# Fitting a nanobody to a helix and strand of a DUF3343 protein

An exposed patch of greasy side chains poses a problem of fit: a binder must cover it closely enough to exclude water, without stranding the polar groups nearby. The DUF3343 domain-containing protein from Aminiphilus offered such a site, with methionine and leucines on a helix and neighboring strands, bordered by arginines. All structures and outcomes described here were computed, and no affinity was measured.

Target sequence: MPLTSVPWVYALFVTASDGMRLAAELKRRGTACTLCPTPRHLAKSCGLALRFAPEDEAAVRAAASSVAVEARYVREASEERGLAP

Starting nanobody: QVQLQESGGGLVQAGGSLRLTCALSERIFKIFFAGWFRQPPGKEREFVASLSVSGGDVHYTDSVKGRFTISRDNAENTLYLQMNSLKTEDTAVYYCAAISFKPDSGNEFSFYWGQGTQVTVSS

Predicted starting complex, target first:
């Protein structure tokens, strides 16, 4: 069933530049992630977020540390409904 | 494929000005955000300025406020960075960047970088 949700982790940023820097480093490392609009229920000041699978969180955090990007990480609950705006 | 093309870099004396230009490909679907980053020698790429498509959100890093101005010409599909009162610490490769919606997804962005243009500020 391609419509079932996949649990996600979101990295959230104070600035869009931090999100873009981390995304660039993750691409260089070959770590899977998706640059996306910040989900509305998680929104703060920045509308840019990174979405990735929970099993990749350690790699994402390592990349963020290596480029000195501060991020807040939010794990979605394991629900069958996808992430809604 | 090159979707963003920077120009206008070069060597300039401190206190001088340069205008960077970024040509944005018509193939980029629905730009959400565009901006400039720079990579100083031996440092990580850092944010300089950004402009939302609506024009309502303009942001600058603190070190360039009052000296740099980002602007956009929708008719020419061009992004500009006017850099005044240049300092030696502004020496860097400057990159144009754009974030667009993916054509078949409202929940994902495509991210584009230019190839960069060197700006060197001498005293």
């Amino acid at each position: 069933m391609p419509l079932t949700s996949v649990p996600w982790v979101y990295a959230l940023f104070v600035t869009a530049s931090d999100g873009m820097r981390l995304a660039a480093e993750l691409k260089r490392r070959g770590t899977a992630c998706t640059l996306c609009p910040t989900p509305r229920h998680l929104a703060k000041s920045c509308g840019l977020a990174l979405r990735f699978a929970p099993e990749d969180e350690a790699a994402v955090r390592a990349a963020a540390s290596s480029v000195a990007v501060e991020a807040r990480y939010v794990r979605e609950a394991s629900e069958e409904r996808g992430l809604a705006p | 494929q090159v979707q963003l093309q920077e120009s206008g870099g070069g060597l300039v004396q401190a206190g001088g000005s340069l205008r960077l230009t970024c040509a944005l490909s018509e193939r980029i679907f629905k730009i959400f955000f565009a901006g400039w980053f720079r990579q100083p020698p031996g440092k990580e790429r850092e944010f300089v300025a950004s402009l939302s498509v609506s024009g309502g959100d303009v942001h600058y890093t603190d070190s360039v406020k009052g000296r740099f101005t980002i602007s956009r010409d929708n008719a020419e599909n061009t992004l500009y960075l006017q850099m005044n009162s240049l300092k030696t610490e502004d020496t860097a490769v400057y990159y144009c960047a754009a974030i667009s919606f993916k054509p078949d997804s409202g929940n994902e962005f495509s991210f584009y970088w230019g190839q960069g243009t060197q700006v060197t500020v001498s005293s």

Residues are numbered sequentially along each chain, not by an antibody scheme, and belong to the binder unless labeled as the target's.

In the starting model, CDR3 lay along a target strand. Phe109 made a main-chain hydrogen bond with target Leu35, while Glu108 paired with target Arg51. Phe33 of CDR1, Ile99 of CDR3 and the framework's Phe37 gathered around target Met20. Each mutant was built on, and compared with, the best design so far, called the template.

## Mutant 1

Phe33Leu, Ala97Phe and Phe109Arg pushed predicted binding sharply downward. No reliable docking emerged. The ring of Phe109 had rested against target Leu35, Cys36, Pro37 and Leu48, a largely nonpolar surface that would offer little to arginine's charge. Both other replacements altered bulk near target Met20, however, and could also have contributed.

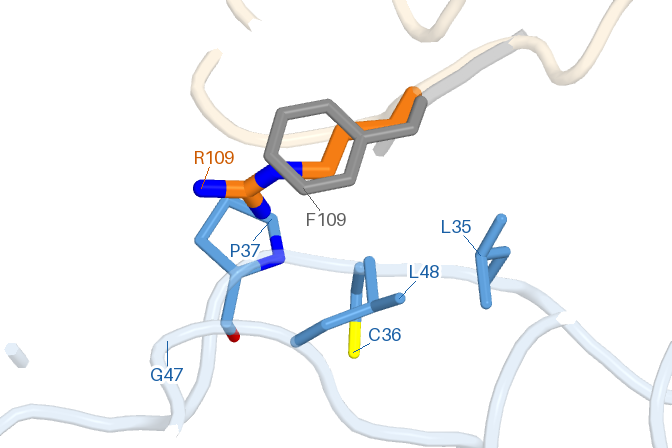
Phe109Arg beside target Leu35, Cys36, Pro37 and Leu48, with the old side chain gray, the new one orange and target residues blue. These views use one predicted model apiece and draw its polar contacts as dashes; the discussion ignores those that don't recur across predictions.

## Mutant 2

For Ser52Glu, Asn107Gly and Phe111Leu, the computation gave much tighter binding, and this mutant became the template. In CDR3, Phe111 had leaned on target Leu35, whereas Leu111 met target Ala24 on the helix. Elsewhere, Phe33 reached target Leu48, Ser50 met target Ser17 and the framework's Glu44 met target Arg28, although Ile99 left target Leu35. Glu52 had no stable partner, and Gly107 only grazed target Pro37. The smaller leucine may have let the helix settle closer, but its effect was not isolated.

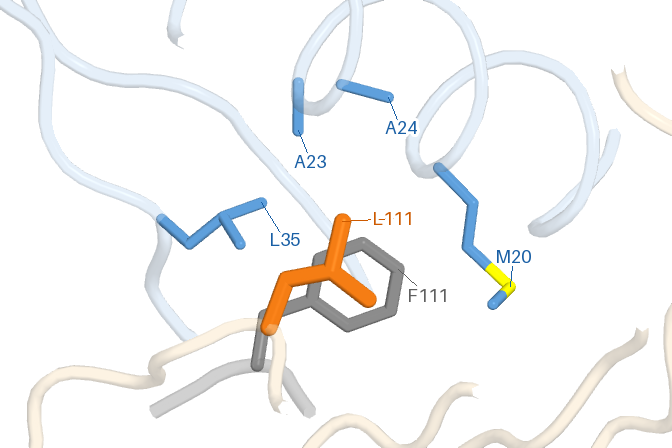
Phe111Leu among target Met20, Ala23, Ala24 and Leu35.

## Mutant 3

With Gly107Lys and Ser110Asp, the binder was expected to hold the target less strongly. Lys107 merely brushed target Cys36, Pro37 and Arg51, and Asp110 gave up serine's faint contact with target Leu35. Placing lysine near an arginine, or losing glycine's flexibility, may have been costly, but such marginal contacts did not settle the cause.

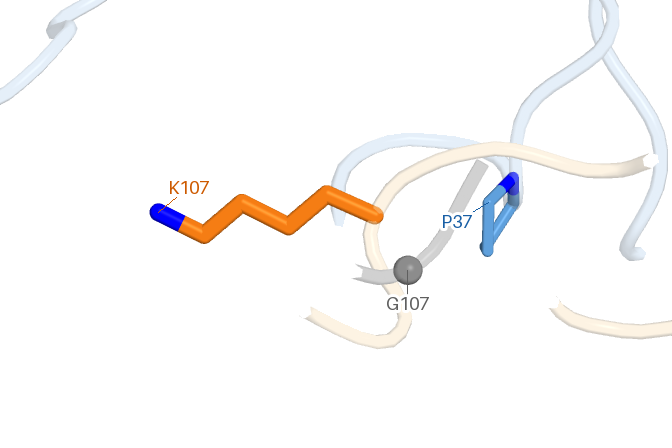
Gly107Lys near target Pro37.

## Mutant 4

Ser50Phe, Gly107Asn and Phe109Tyr yielded a binder predicted to be far looser than the template. Its position on the target was uncertain. Ser50 of CDR2 had lain against target Ser17, where a phenyl ring might not find room. Asn107 only restored the starting residue, and Tyr109 kept an aromatic ring, so crowding at position 50 was a reasonable suspicion.

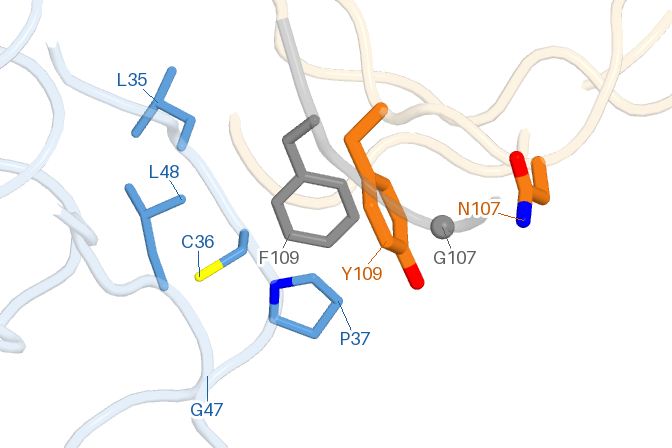
Phe109Tyr and Gly107Asn, with target Leu35, Cys36, Pro37 and Leu48.

## Mutant 5

When Phe109Leu and Ser110Met were evaluated, the prediction was strongly unfavorable. The model could not place the binder with confidence. Leucine is hydrophobic but lacks the broad, flat face that Phe109 had spread between target Pro37 and Leu48. Methionine also added bulk where Ser110 had scarcely reached target Leu35.

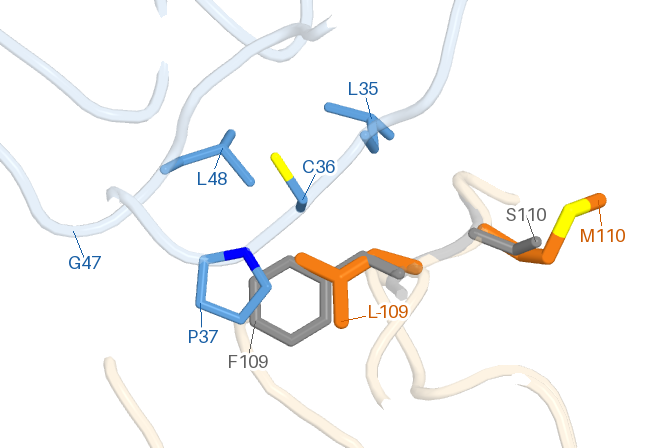
Phe109Leu and Ser110Met beside target Leu35, Cys36, Pro37 and Leu48.

## Mutant 6

The binder carrying Ile99Met, Phe109Leu and Leu111Ala fell far short of the template in predicted binding. No dependable complex formed. Ile99 had contacted target Met20 and Leu48, and Leu111 had covered target Ala24. Trading a branched side chain for a flexible one while shrinking two others probably loosened the whole hydrophobic face of CDR3.

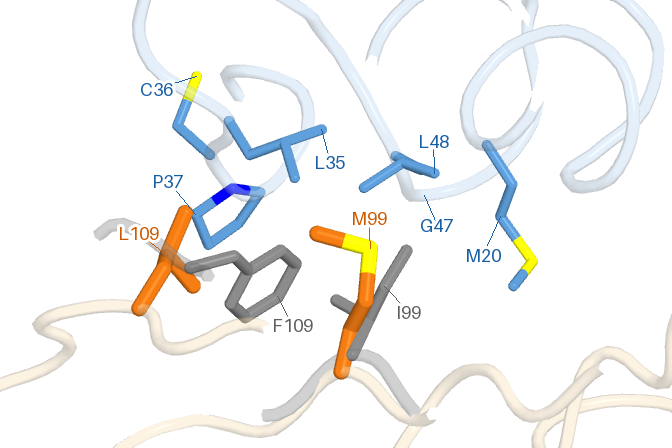
Phe109Leu and Ile99Met, with target Met20, Leu35, Pro37 and Leu48.

## Mutant 7

Gly35Asn, Glu108Met and Phe109Ile drove modeled binding steeply down. The binding mode was unresolved. Methionine could not reproduce the salt bridge from Glu108 to target Arg51, isoleucine removed the ring at 109, and asparagine put a polar group near target Met20, which Gly35 of CDR1 had just skimmed. Any of these could have been responsible.

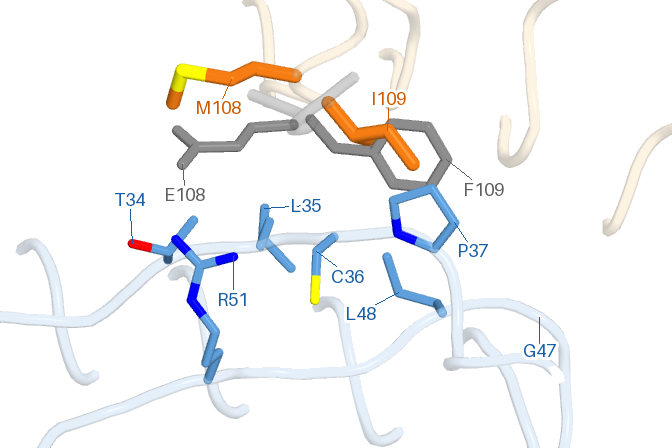
Phe109Ile and Glu108Met beside target Thr34, Leu35, Pro37 and Arg51.

## Mutant 8

The computed result for Phe33Val and Gly55Ser was tighter binding, making this the new template. Phe33 had contacted target Ala16, Gly47 and Leu48; Val33 sat against target Ala16 and Met20. Ser50 gained a hydrogen bond to target Ser17, Glu52 reached target Ala16, and Ile99 recovered target Leu35. Position 55 in CDR2 made no lasting contact in either form. The compact valine plausibly let CDR2 approach the helix, though an indirect contribution from Ser55 remained possible.

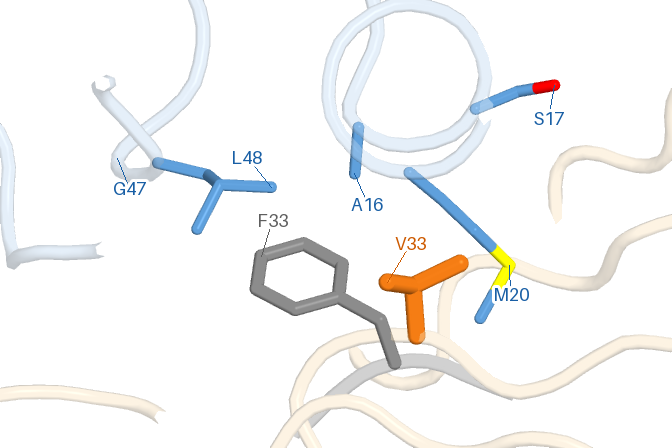
Phe33Val among target Ala16, Ser17, Met20, Gly47 and Leu48.

## Mutant 9

Given Ala34Leu, Gly35Ala and Ser50Leu, the nanobody was expected to bind far less strongly. It docked in a different orientation. Leu50 lay against target Leu35, having lost serine's hydrogen bond to target Ser17. Leu34 lost alanine's light contact with target Met20, while Ala35 still grazed that residue. Enlarging three small side chains may have left too little room for the original fit.

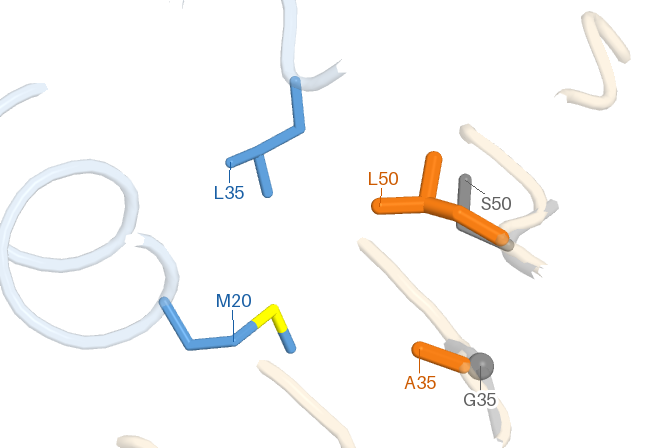
Ser50Leu and Gly35Ala, with target Met20 and Leu35.

## Mutant 10

Val33Lys, Gly107Val and Glu108Phe left predicted binding much looser than the template's. No convincing arrangement was found. Lysine brought charge to the nonpolar spot between target Ala16 and Met20, and phenylalanine removed the acid that had paired with target Arg51. Valine may also have stiffened the loop near target Pro37.

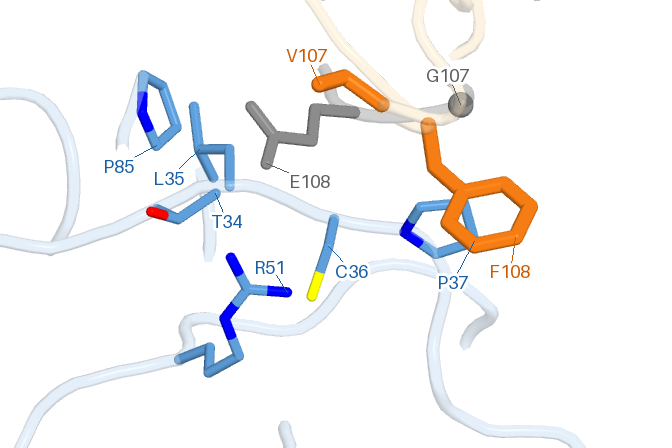
Glu108Phe and Gly107Val beside target Thr34, Cys36, Pro37 and Arg51.

## Mutant 11

Evaluation of Ile31Pro, Phe32Leu and Ser110Glu returned a favorable prediction, and all three were carried into the template. Phe32 of CDR1 had only skirted target Ala16 and Gly47, whereas Leu32 nestled against target Leu48. Leu111 also gained target Met20. Pro31, like isoleucine, had no persistent contact, and Glu110 remained on the fringe of target Leu35. Fuller hydrophobic coverage was the likeliest explanation, perhaps helped by proline shaping the loop.

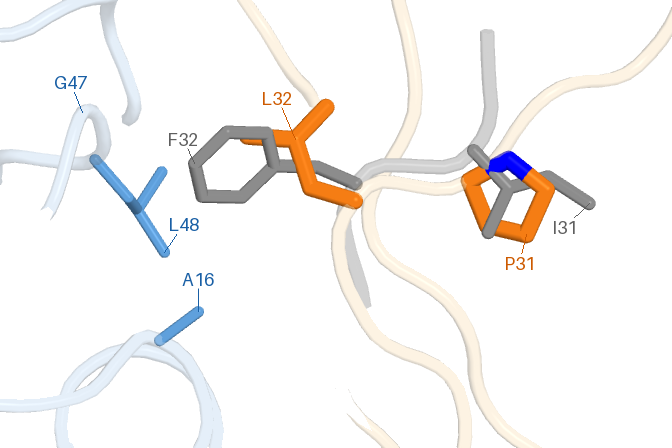
Phe32Leu and Ile31Pro near target Ala16, Gly47 and Leu48.

## Mutant 12

The combination of Ser50Arg, Glu108Leu and Glu110Asp greatly underperformed the template in modeled binding. It could not be docked reliably. Two polar interactions were at stake: the hydrogen bond from Ser50 to target Ser17 and the salt bridge from Glu108 to target Arg51. Arginine was probably too long for the first, and leucine had no charge for the second. Position 110 had contributed little contact.

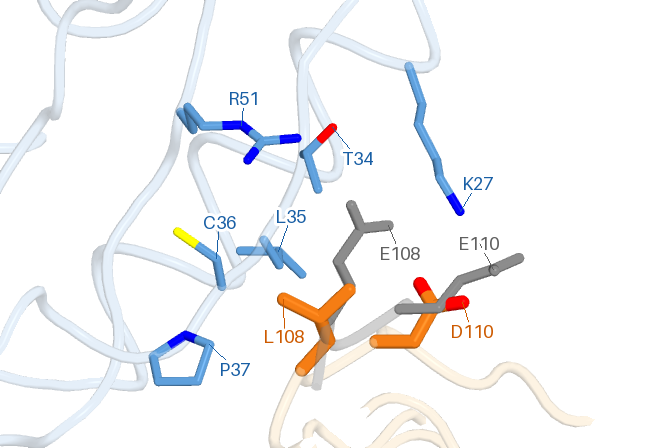
Glu108Leu and Glu110Asp, with target Lys27, Thr34, Leu35 and Arg51.

## Mutant 13

Phe109Trp and Leu111Asn sent predicted binding far lower. No well-defined complex resulted. Tryptophan's double ring may have overfilled the space beside target Pro37 and Leu48. Alternatively, asparagine's amide may have been ill suited to target Met20, Ala23 and Ala24, the nonpolar patch that Leu111 had covered.

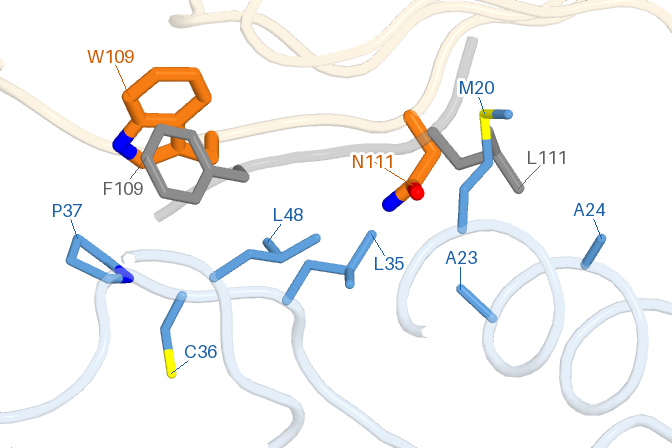
Phe109Trp and Leu111Asn, with target Met20, Ala23, Ala24, Pro37 and Leu48.

## Mutant 14

For Leu32Pro, Val58Thr and Ile99Val, computed binding was essentially unaltered, and the template was retained. Val99 preserved isoleucine's contacts with target Met20, Leu35 and Leu48, suggesting that a slightly shorter branched residue sufficed. Pro32 lost target Leu48 and only brushed target Ala16, so leucine's contact appeared dispensable in this combination. Position 58 in CDR2 engaged nothing consistently.

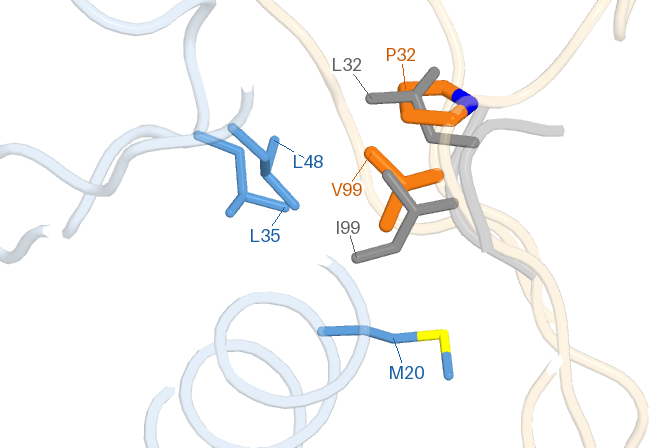
Ile99Val and Leu32Pro beside target Met20, Leu35 and Leu48.

## Mutant 15

Bearing Glu52Lys and Leu111Tyr, the binder was expected to attach much less strongly. Its placement was unreliable. In the template, Glu52 had come to lie against target Thr15 and Ala16, hydrogen bonding to the backbone of target Ala16 and Ser17. Lysine cannot accept such bonds from the exposed amides at the start of a helix. Tyrosine, meanwhile, returned a bulky ring to position 111, possibly crowding target Ala23 and Ala24.

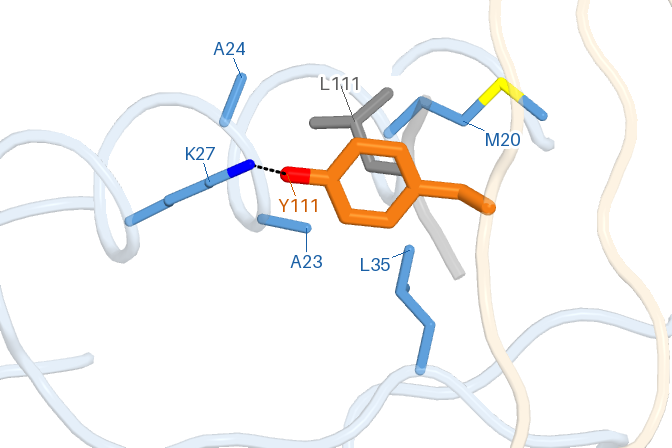
Leu111Tyr among target Met20, Ala23, Ala24, Lys27 and Leu35.

## Mutant 16

Val33Gly, Glu52Lys and Glu110Lys were predicted to bind far more loosely than the template. Again, no trustworthy docking appeared. Glycine removed the side chain covering target Ala16 and Met20, and lysine again displaced the acid at the helix tip. The two charge reversals may also have disfavored approach to an arginine-bordered site.

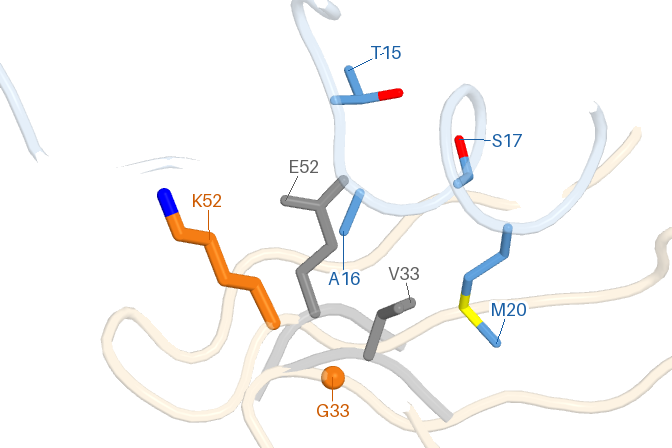
Glu52Lys and Val33Gly near target Thr15, Ala16, Ser17 and Met20.

## Mutant 17

Glu52Arg, Phe109Tyr and Leu111Met were assessed together, and the prediction was roughly neutral, leaving the template in place. Tyr109 kept phenylalanine's packing and its main-chain bond to target Leu35, while Met111 covered target Met20, Ala23 and Ala24 as leucine had. Arg52 left the helix tip and hydrogen bonded to the backbone of target Cys46. Positive charge at 52 could therefore not, by itself, account for the lysine mutants.

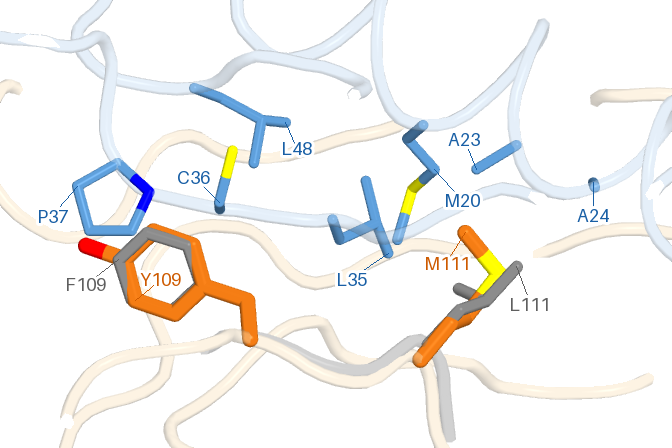
Phe109Tyr and Leu111Met, with target Met20, Ala23, Ala24, Leu35, Pro37 and Leu48.

## Mutant 18

The binder with Val33Met and Phe109Tyr approximately matched the template in predicted binding and did not replace it. Tyr109 again preserved the strand contacts, further implicating the other replacements in mutant 4. Met33 kept target Ala16 and Met20 and added target Ser17. Glu52 lost target Thr15 and its bonds to the helix backbone, so those interactions were either modest in value or offset.

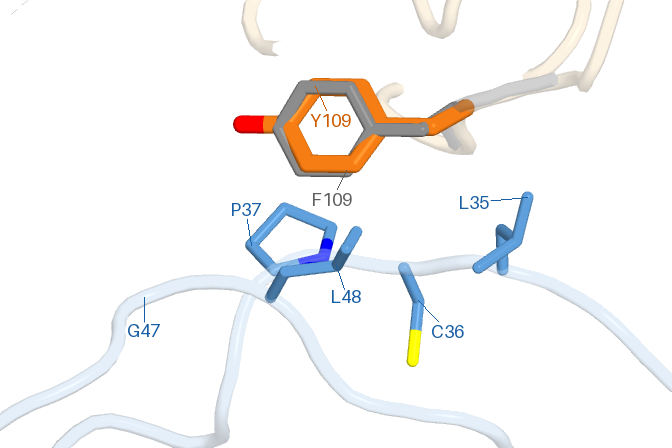
Phe109Tyr beside target Leu35, Cys36, Pro37, Gly47 and Leu48.

## What the target wanted

Mutant 11 was the best design overall, with a confidently modeled interface and far better predicted binding than the starting nanobody. It carried Ile31Pro, Phe32Leu, Phe33Val, Ser52Glu, Gly55Ser, Asn107Gly, Ser110Glu and Phe111Leu.

Final sequence: QVQLQESGGGLVQAGGSLRLTCALSERIFKPLVAGWFRQPPGKEREFVASLEVSSGDVHYTDSVKGRFTISRDNAENTLYLQMNSLKTEDTAVYYCAAISFKPDSGGEFELYWGQGTQVTVSS

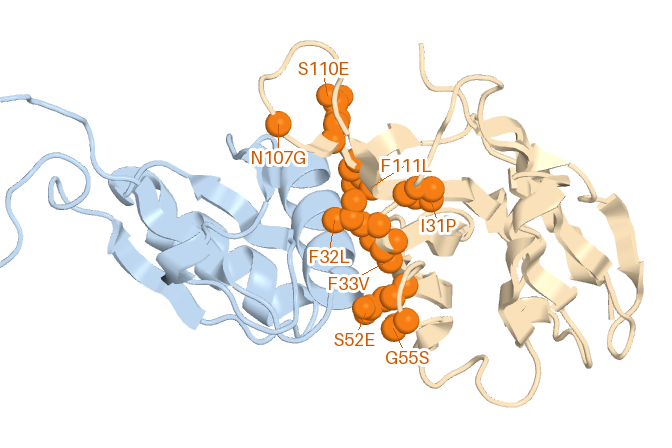
The final complex, with the target pale blue, the binder pale orange and side chains that differ from the start as orange spheres.

The predictions favored a single aromatic ring, phenylalanine or tyrosine, at position 109, with the backbone bonded to target Leu35. Around target Met20 they favored moderate, nonaromatic hydrophobes: valine or methionine at 33, isoleucine or valine at 99, and leucine or methionine at 111. Leu32 added cover over target Leu48, while the framework's Phe37 and Trp113 lay against target Ala24.

At the rim, the favored design paired Glu108 with target Arg51, Glu44 with target Arg28, and the small Ser50 with target Ser17. Glu52 capped the helix, although that contact appeared replaceable.

The predictions argued against aliphatic, charged or oversized residues at 109, bulk at 50, loss of the acid at 108, lysine at 52, glycine or lysine at 33, and tiny, polar or aromatic residues at 111. Because every mutant combined replacements, these remain inferred preferences. Together they favor a closely fitted hydrophobic center with matched polar partners around its edge.